# Editing a nanobody against an AbiEi family antitoxin domain

Target, a type IV toxin-antitoxin system AbiEi family antitoxin domain-containing protein from Saprospirales: MKNLSNIAQLFERNSGIIGVKTLLENGVPYYHIKGLLADGVIVRLRRGVYKWAAKETDEMAEVARIVPKGVFCLLSAAFYFRLTTTVPGRHHLAIPDDRKVVLPDYPPIQLYFWNETPYSLGVATAELTGGSIKIYDLEKTVCDIIRHRNKIGFEVLKEILKNYLDRKDRNLNRLHFYAKQLNIFNKVDEFLNILL

Starting nanobody, numbered sequentially along the chain: QVKLEESGGGLVQAGGSLRLSCAASERTDNYLAWAWFRQAPGAEREFVAVIRWFSGSTYYADSVKGRFTISRDNAKVTVYLQMNNLKREDTAVYFCAVPYGGSNLRSPDGKNYWGQGTQVTVSS

Co-folded model of the target and the binder:
Amino acid sequence: MKNLSNIAQLFERNSGIIGVKTLLENGVPYYHIKGLLADGVIVRLRRGVYKWAAKETDEMAEVARIVPKGVFCLLSAAFYFRLTTTVPGRHHLAIPDDRKVVLPDYPPIQLYFWNETPYSLGVATAELTGGSIKIYDLEKTVCDIIRHRNKIGFEVLKEILKNYLDRKDRNLNRLHFYAKQLNIFNKVDEFLNILL
Amino acid sequence: QVKLEESGGGLVQAGGSLRLSCAASERTDNYLAWAWFRQAPGAEREFVAVIRWFSGSTYYADSVKGRFTISRDNAKVTVYLQMNNLKREDTAVYFCAVPYGGSNLRSPDGKNYWGQGTQVTVSS
């Protein structure tokens, strides 16, 4: 049976978050995991995924481990890029449309089940405390916001578009390329015209 | 910073034609739209026409519709204003403008890069 110091080091090597398979492979059996949970040494993020309770981690990094195929999208990505001051009430993630994920009660997560092109286009990686996440890049986020405009609200859409256009790092060629790939070129052109 | 250079202004008789050009100092694919404004003596700068760079769609002030045509040449990074059937009231300094940020391009109060202007004078 591994002592507490050895288990702490195992979690640290894994940025504070470990799946049950890794724990078992390193000599931490289910009855020990149950004891660590009862003592508050670890917390369950979801079934089969545990976090060292004392470790500071970014909630987005925790969510990325809860939803391993998830890519942060829409209002979560827009907030991450500072395109809006509206804090999303849930984490927004896209997953492939053939996936099933059992979500915990907390944190609140909204899943979007996307076909291959909307899911795979424009994926980037960000490094956070507690691990890396997958997130759509700046231009794909704008395209996705326009695609889902009916759920976003017009004032938030205007805010996002205006803030995007104000950025020094914007790439209008990439934006229009994604818009063509998503069959929304005319919609993107129309909504940018609203701001002009 | 984008530098815009207008050319093609001059003196022309009423009913005549003139073609203005506006060239950018640098090729960049980060232009959203290009506009022409004009300012008559003693007046505020007013919108004339705009072309959207990616779609090519255009919009005109009512006073010039049917007489003026805005167009672009992607290879030269140049925008043109073809002015036909010129009238005395078209006499003005014509300015090329490119928006930066989410400014309202049709308003002269918007955040734009401006050219120096080119004089168009329409005589009777």

The site was mostly helical. The target's Leu165, Leu172, Leu192 and Leu196 formed a hydrophobic patch, accompanied by polar residues including Asp166, Arg170, Asn173, Asp189 and Asn193. The binder set Leu32 of CDR1 on the patch, Phe54 of CDR2 beside the target's His176, and the CDR3 backbone against its Lys162 and Asp166. Binding was never measured; all structures and outcomes here were computed predictions.

## F54Y and P99S

Applied to the starting design, F54Y and P99S were predicted to favor binding. The binder's Tyr54 kept the ring packing against the target's Leu172 and His176 and added a hydrogen bond to Asn173. Ser99 only grazed the target. Elsewhere, the binder's Asp29 gained a salt bridge to the target's Arg170, while Asn30 and Gly102 lost backbone hydrogen bonds. Neither edit was tested alone, and the pair became the current lead.

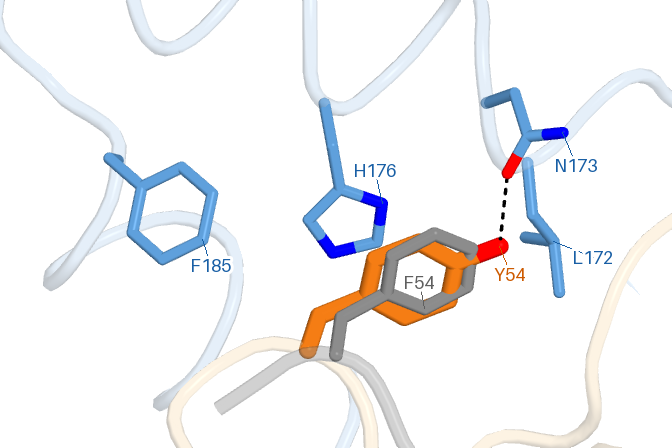
F54Y beside the target's Leu172, Asn173 and His176, with the old side chain gray, the new one orange and target residues blue. Only one of the repeated predictions is pictured each time, with dashes for its possible hydrogen bonds; only those that persist from model to model count as bonds in the text.

## D29T, L32I, S55M and G102V

The forecast for D29T, L32I, S55M and G102V was much worse, with no reliable binding mode. Threonine removed the charge paired with the target's Arg170, and methionine removed the hydroxyl bonded to its Asp189. Isoleucine reshaped the contact with the leucine patch, and valine restricted a flexible CDR3 position. Any of these could have contributed.

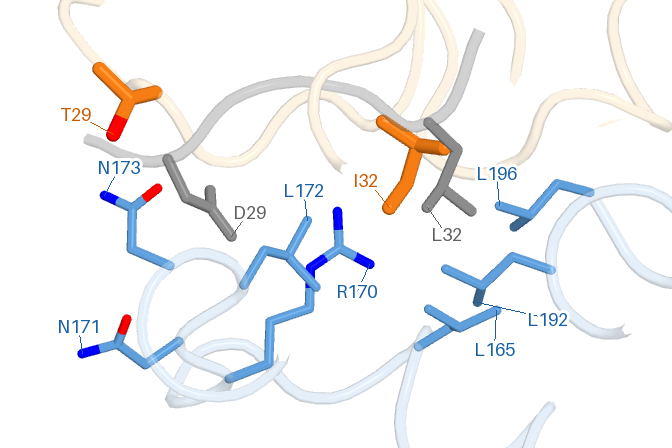
L32I and D29T near the target's Leu165, Arg170 and Leu172.

## S55G, Y100F, G101S and N104D

The S55G, Y100F, G101S and N104D mutant was predicted to be a far weaker binder than the current lead and could not be placed with certainty. Glycine gave up the side-chain hydrogen bond to the target's Asp189. The CDR3 edits altered residues with only backbone or glancing contacts, so any harm there may have come through loop shape.

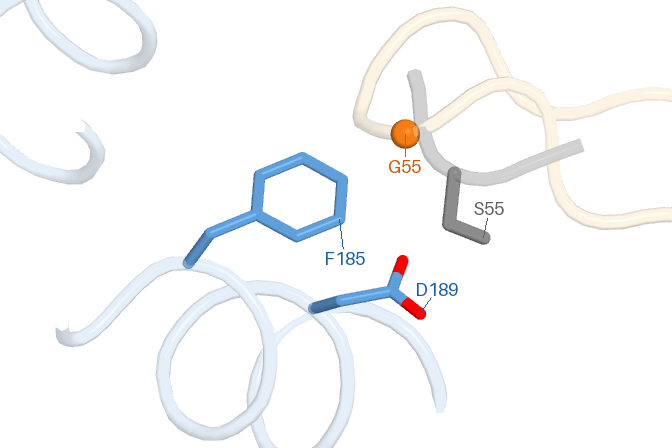
S55G beside the target's Phe185 and Asp189.

## S55M, S99N and Y100H

With S55M, S99N and Y100H, the binder was expected to bind much worse, and its position was uncertain. Methionine again could not replace serine's hydrogen bond to the target's Asp189. The binder's Ser99 had scarcely reached the target, and Tyr100 had bonded to the target's Arg170 through backbone, leaving those edits harder to interpret.

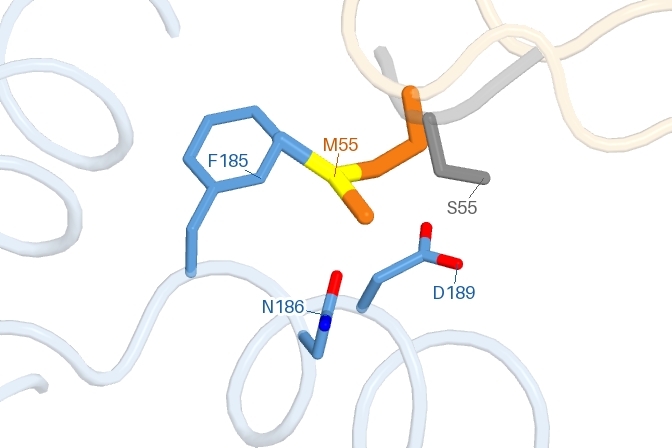
S55M near the target's Phe185, Asn186 and Asp189.

## D29F, L32M and Y54F

Introducing D29F, L32M and Y54F weakened predicted binding sharply and left no dependable pose. The edits removed the salt bridge to the target's Arg170, put a more flexible chain on its leucine patch and deleted the hydroxyl near its Asn173. The starting design had tolerated Phe54, which made the CDR1 edits likelier causes.

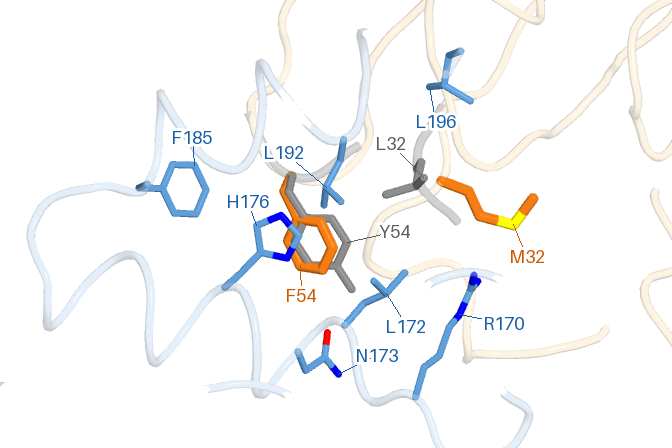
Y54F and L32M laid onto the earlier design's pose, near the target's Leu172, His176 and Leu192.

## W53S, Y54F and G102A

Applied to the current lead, W53S, Y54F and G102A strongly favored predicted binding. The pose shifted, and the binder's Phe54 settled among the target's Leu175, His176, Phe185, Val188, Asp189 and Leu192, a largely nonpolar pocket suited to a plain aromatic ring. Phe54 had not reached that far in the starting design, so trimming the bulky Trp53, which had no steady contact, may have allowed the move.

The binder's Ala102 packed against the target's Lys162 and Leu165 and made a backbone hydrogen bond to Asp166. The binder's Asp29 traded its salt bridge for a hydrogen bond to the target's Asn173, and Asn30 bonded to Arg170 through backbone. The edits shared the credit, and this mutant became the current lead.

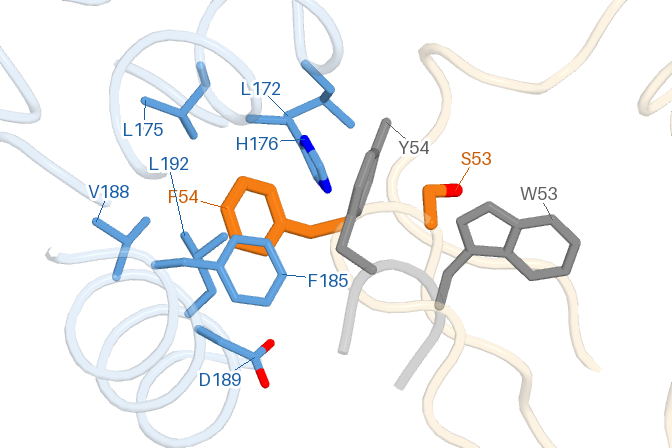
Y54F and W53S with the target's Leu175, His176, Phe185, Val188 and Leu192.

## D29A, F54I and S103T

The predicted verdict on D29A, F54I and S103T was far worse. The binder's Ile54 retained only the target's His176 from the pocket contacts, suggesting that a short, branched chain could not stand in for the ring. Ala29 lost the hydrogen bond to the target's Asn173, while Thr103 remained as peripheral as serine.

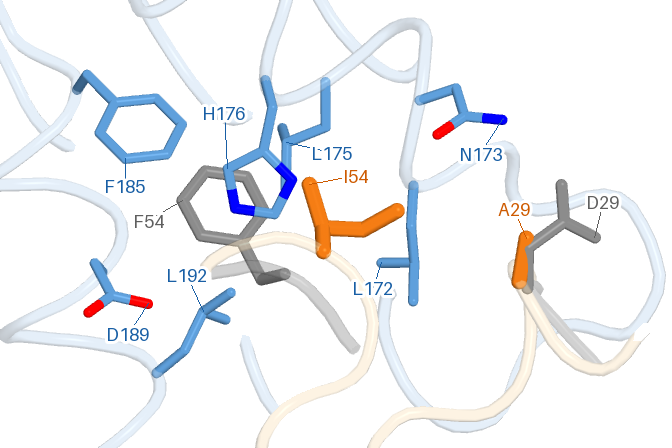
F54I and D29A near the target's Asn173, His176 and Phe185.

## R52L and Y59R

The R52L and Y59R mutant was about equal to the current lead in predicted binding and was not kept. Leu52 exchanged a hydrogen bond to the target's Asn193 for packing against Leu192, Asn193 and Leu196. Arg59 reached the backbone of the target's Asn193 and Leu196, where tyrosine had made no steady contact. However, the binder's Leu105 left the target's Leu196, and its Lys111 lost a salt bridge to Asp166, perhaps cancelling the gains.

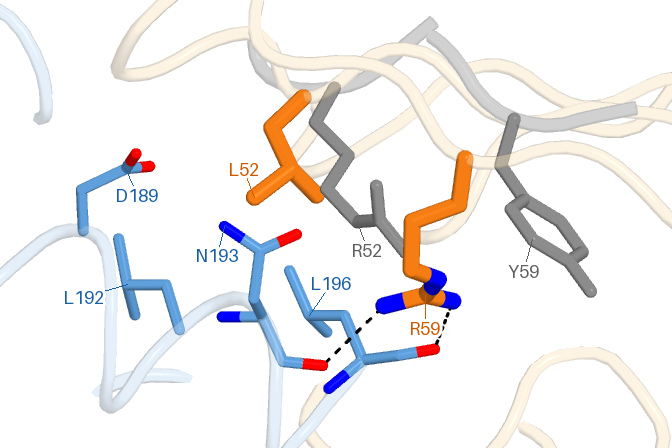
R52L and Y59R near the target's Leu192, Asn193 and Leu196.

## D29N, F54M, S57T and L105F

With D29N, F54M, S57T and L105F, the binder was modelled to bind far worse, without a trustworthy pose. Methionine took the aromatic ring out of the pocket, a plausible cause. The other edits neutralized the partner of the target's Asn173, added a methyl near its Asn193 and enlarged the residue resting on its Leu196.

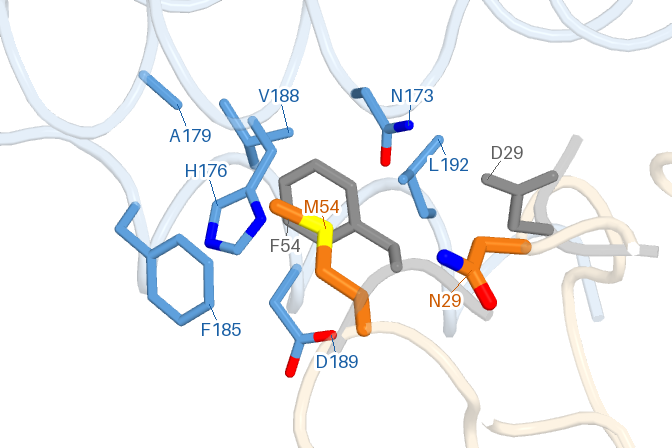
F54M and D29N near the target's Asn173, His176 and Phe185.

## S53W, S55H, S57K and N104G

Introducing S53W, S55H, S57K and N104G greatly weakened expected binding, and the complex was left unresolved. Tryptophan restored bulk beside the binder's Phe54. Histidine may have been too large where Ser55 had fitted against the target's Phe185 and Asp189. The binder's Ser57 and Asn104 had made only faint contacts.

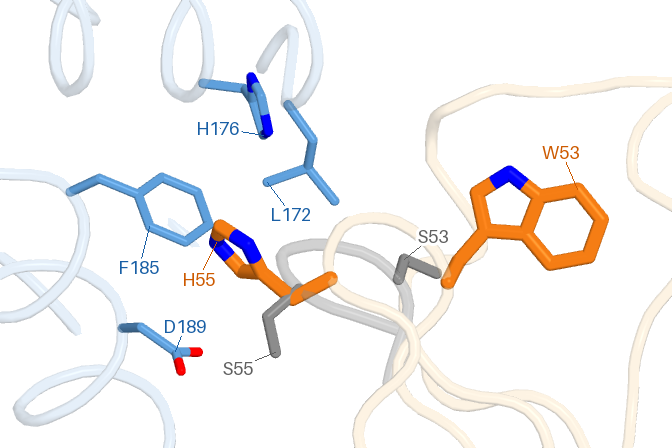
S55H and S53W laid onto the earlier design's pose, near the target's Leu172, Phe185 and Asp189.

## D29H, N30F and Y31F

Applied to the current lead, D29H, N30F and Y31F heavily disfavored predicted binding and gave no credible placement. The binder's Asp29 and Asn30 had hydrogen-bonded along the target's Arg170 to Asn173 stretch, which larger rings probably suited poorly. Tyr31 had only brushed the target.

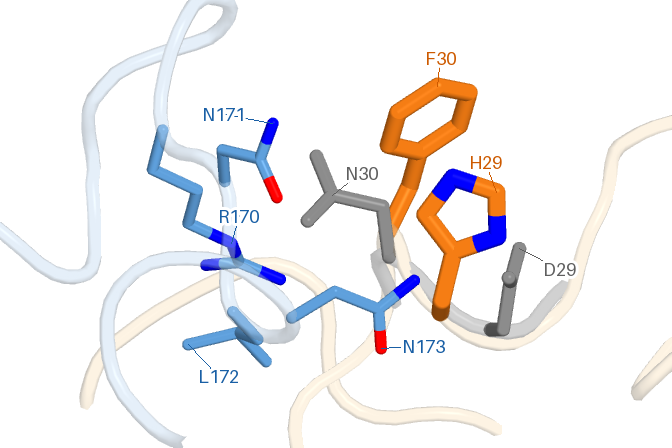
N30F and D29H beside the target's Arg170, Leu172 and Asn173.

## R52L, S57R, Y59R and D109N

In a word, the prediction for R52L, S57R, Y59R and D109N was better. Where serine had just skimmed the target's Asn193, Arg57 packed against it and formed a salt bridge with Asp189. Arg59 hydrogen-bonded to the target's Asn193 and to the backbone of Asn193 and Leu196. Neither Leu52 nor Asn109 made steady contact. Since R52L with Y59R had been neutral, the new charge pair was the likeliest source of the gain, although D109N was not separated from it. This mutant became the current lead.

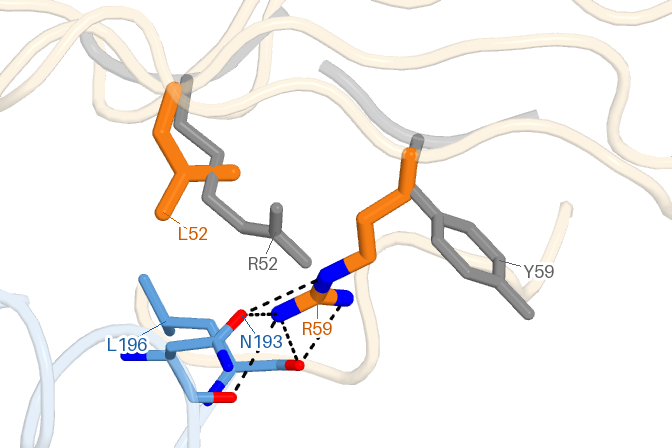
R52L and Y59R with the target's Asn193 and Leu196.

## D29S, Y31Q, L32F and Y100P

The D29S, Y31Q, L32F and Y100P mutant was computed to be a much weaker binder than the current lead. Ser29, Gln31 and Pro100 preserved their predecessors' contacts. Phe32 gained the target's Leu192 but lost Arg170 and Leu172, suggesting a different fit on the patch. The binder's Ala102 also stopped packing on the target's Lys162, and the Lys111 salt bridge to Asp166 disappeared.

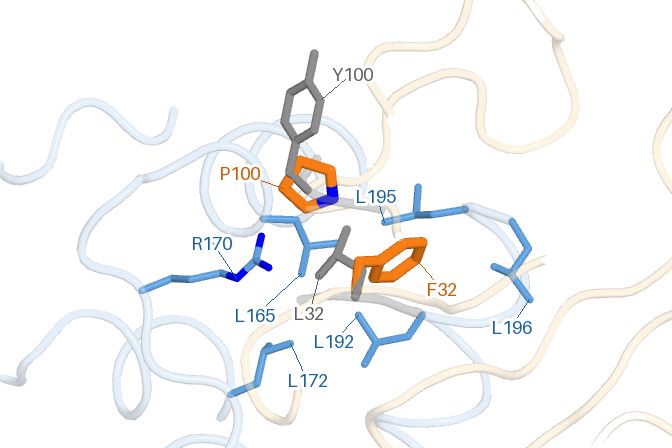
L32F and Y100P near the target's Leu165, Arg170 and Leu192.

## Y31D, G101N and A102I

With Y31D, G101N and A102I, the binder was predicted to bind worse, despite new contacts. Asn101 and the neighboring Ser103 hydrogen-bonded to the target's Asp166, Ile102 additionally reached its Leu195, and Asp31 stayed marginal. Meanwhile, the binder's Leu32 lost its packing against the target's Leu165, Arg170 and Leu172. The larger CDR3 side chains may have displaced it.

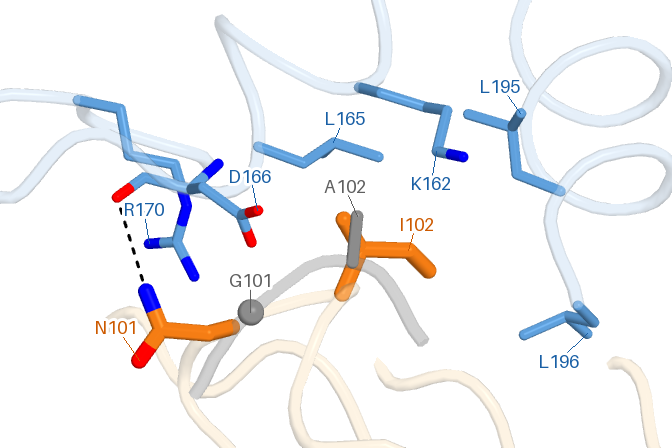
A102I and G101N near the target's Lys162, Asp166 and Leu195.

## F54M and R57L

Introducing F54M and R57L caused a large drop in predicted binding. Met54 held only the target's His176 and Phe185, apparently filling the pocket less fully than the ring. Leu57 could not form the salt bridge to the target's Asp189. The binder's Ser55 also lost packing, and Arg59 lost its bond to the target's Asn193 backbone.

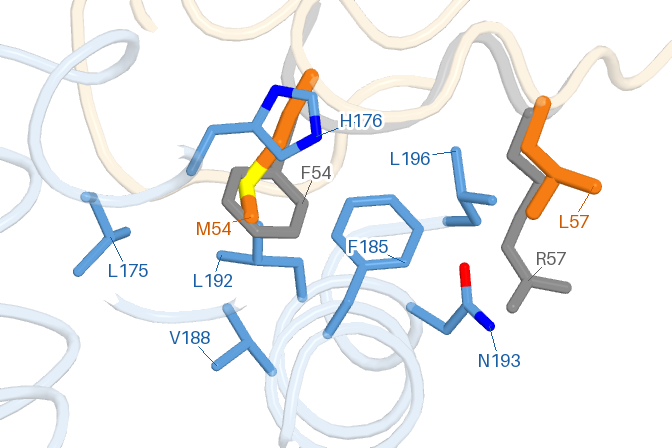
F54M and R57L near the target's His176, Phe185 and Asn193.

## R57S, R59Y and L105R

Applied to the current lead, R57S, R59Y and L105R markedly disfavored predicted binding and shifted the pose. Ser57 lost the salt bridge to the target's Asp189, and Tyr59 merely rested on Asn193 without arginine's hydrogen bonds. Arg105 still packed against the target's Leu196 but brought charge to a hydrophobic contact.

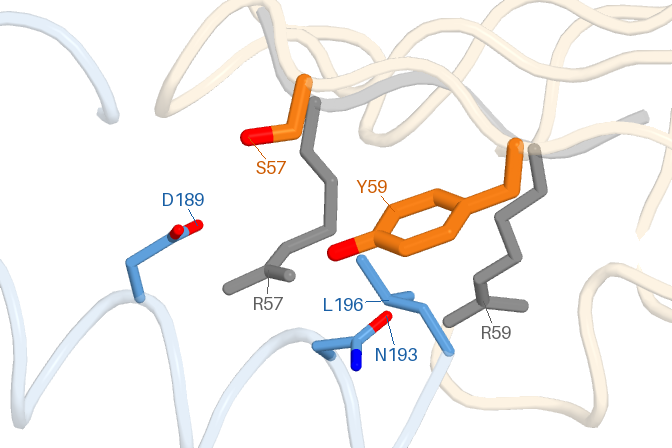
R59Y and R57S near the target's Asp189, Asn193 and Leu196.

## The final design and the target's preferences

The best design carried R52L, W53S, S57R, Y59R, P99S, G102A and D109N, with position 54 back at phenylalanine. Its interface was modelled confidently, and it was predicted to bind far better than the start.

Final sequence: QVKLEESGGGLVQAGGSLRLSCAASERTDNYLAWAWFRQAPGAEREFVAVILSFSGRTRYADSVKGRFTISRDNAKVTVYLQMNNLKREDTAVYFCAVSYGASNLRSPNGKNYWGQGTQVTVSS

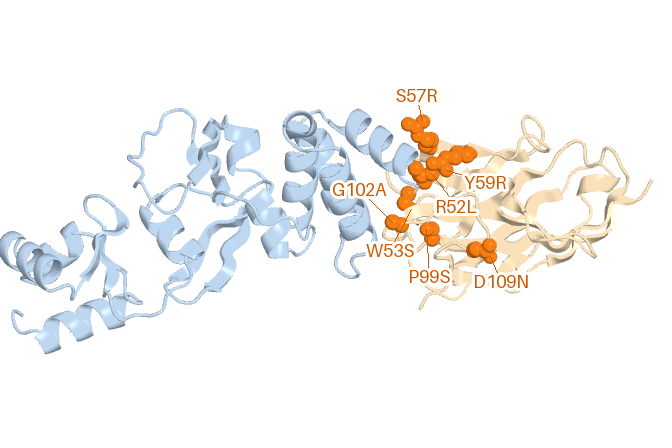
The whole final complex, with the target pale blue, the binder pale orange and side chains that differ from the start as orange spheres.

The predictions favored a hydrophobic core: the binder's Phe54 in the pocket around the target's Phe185, with a small neighbor at 53, and Leu32 and Leu105 on the leucine patch. Around it, they favored the binder's Ser55 and Arg57 at the target's Asp189, Arg59 at Asn193 and Leu196, and compact, polar Asp29 and Asn30 along Arg170 to Asn173. In CDR3, a small Ala102, the Tyr100 backbone and Lys111 held the target's Lys162 to Arg170 edge.

Because edits always came in groups, individual preferences remained inferences. The predictions argued against nonaromatic residues at 54, replacing Ser55 or Leu32, removing the charge at 57, placing rings at 29 and 30, and adding bulk at 101 and 102.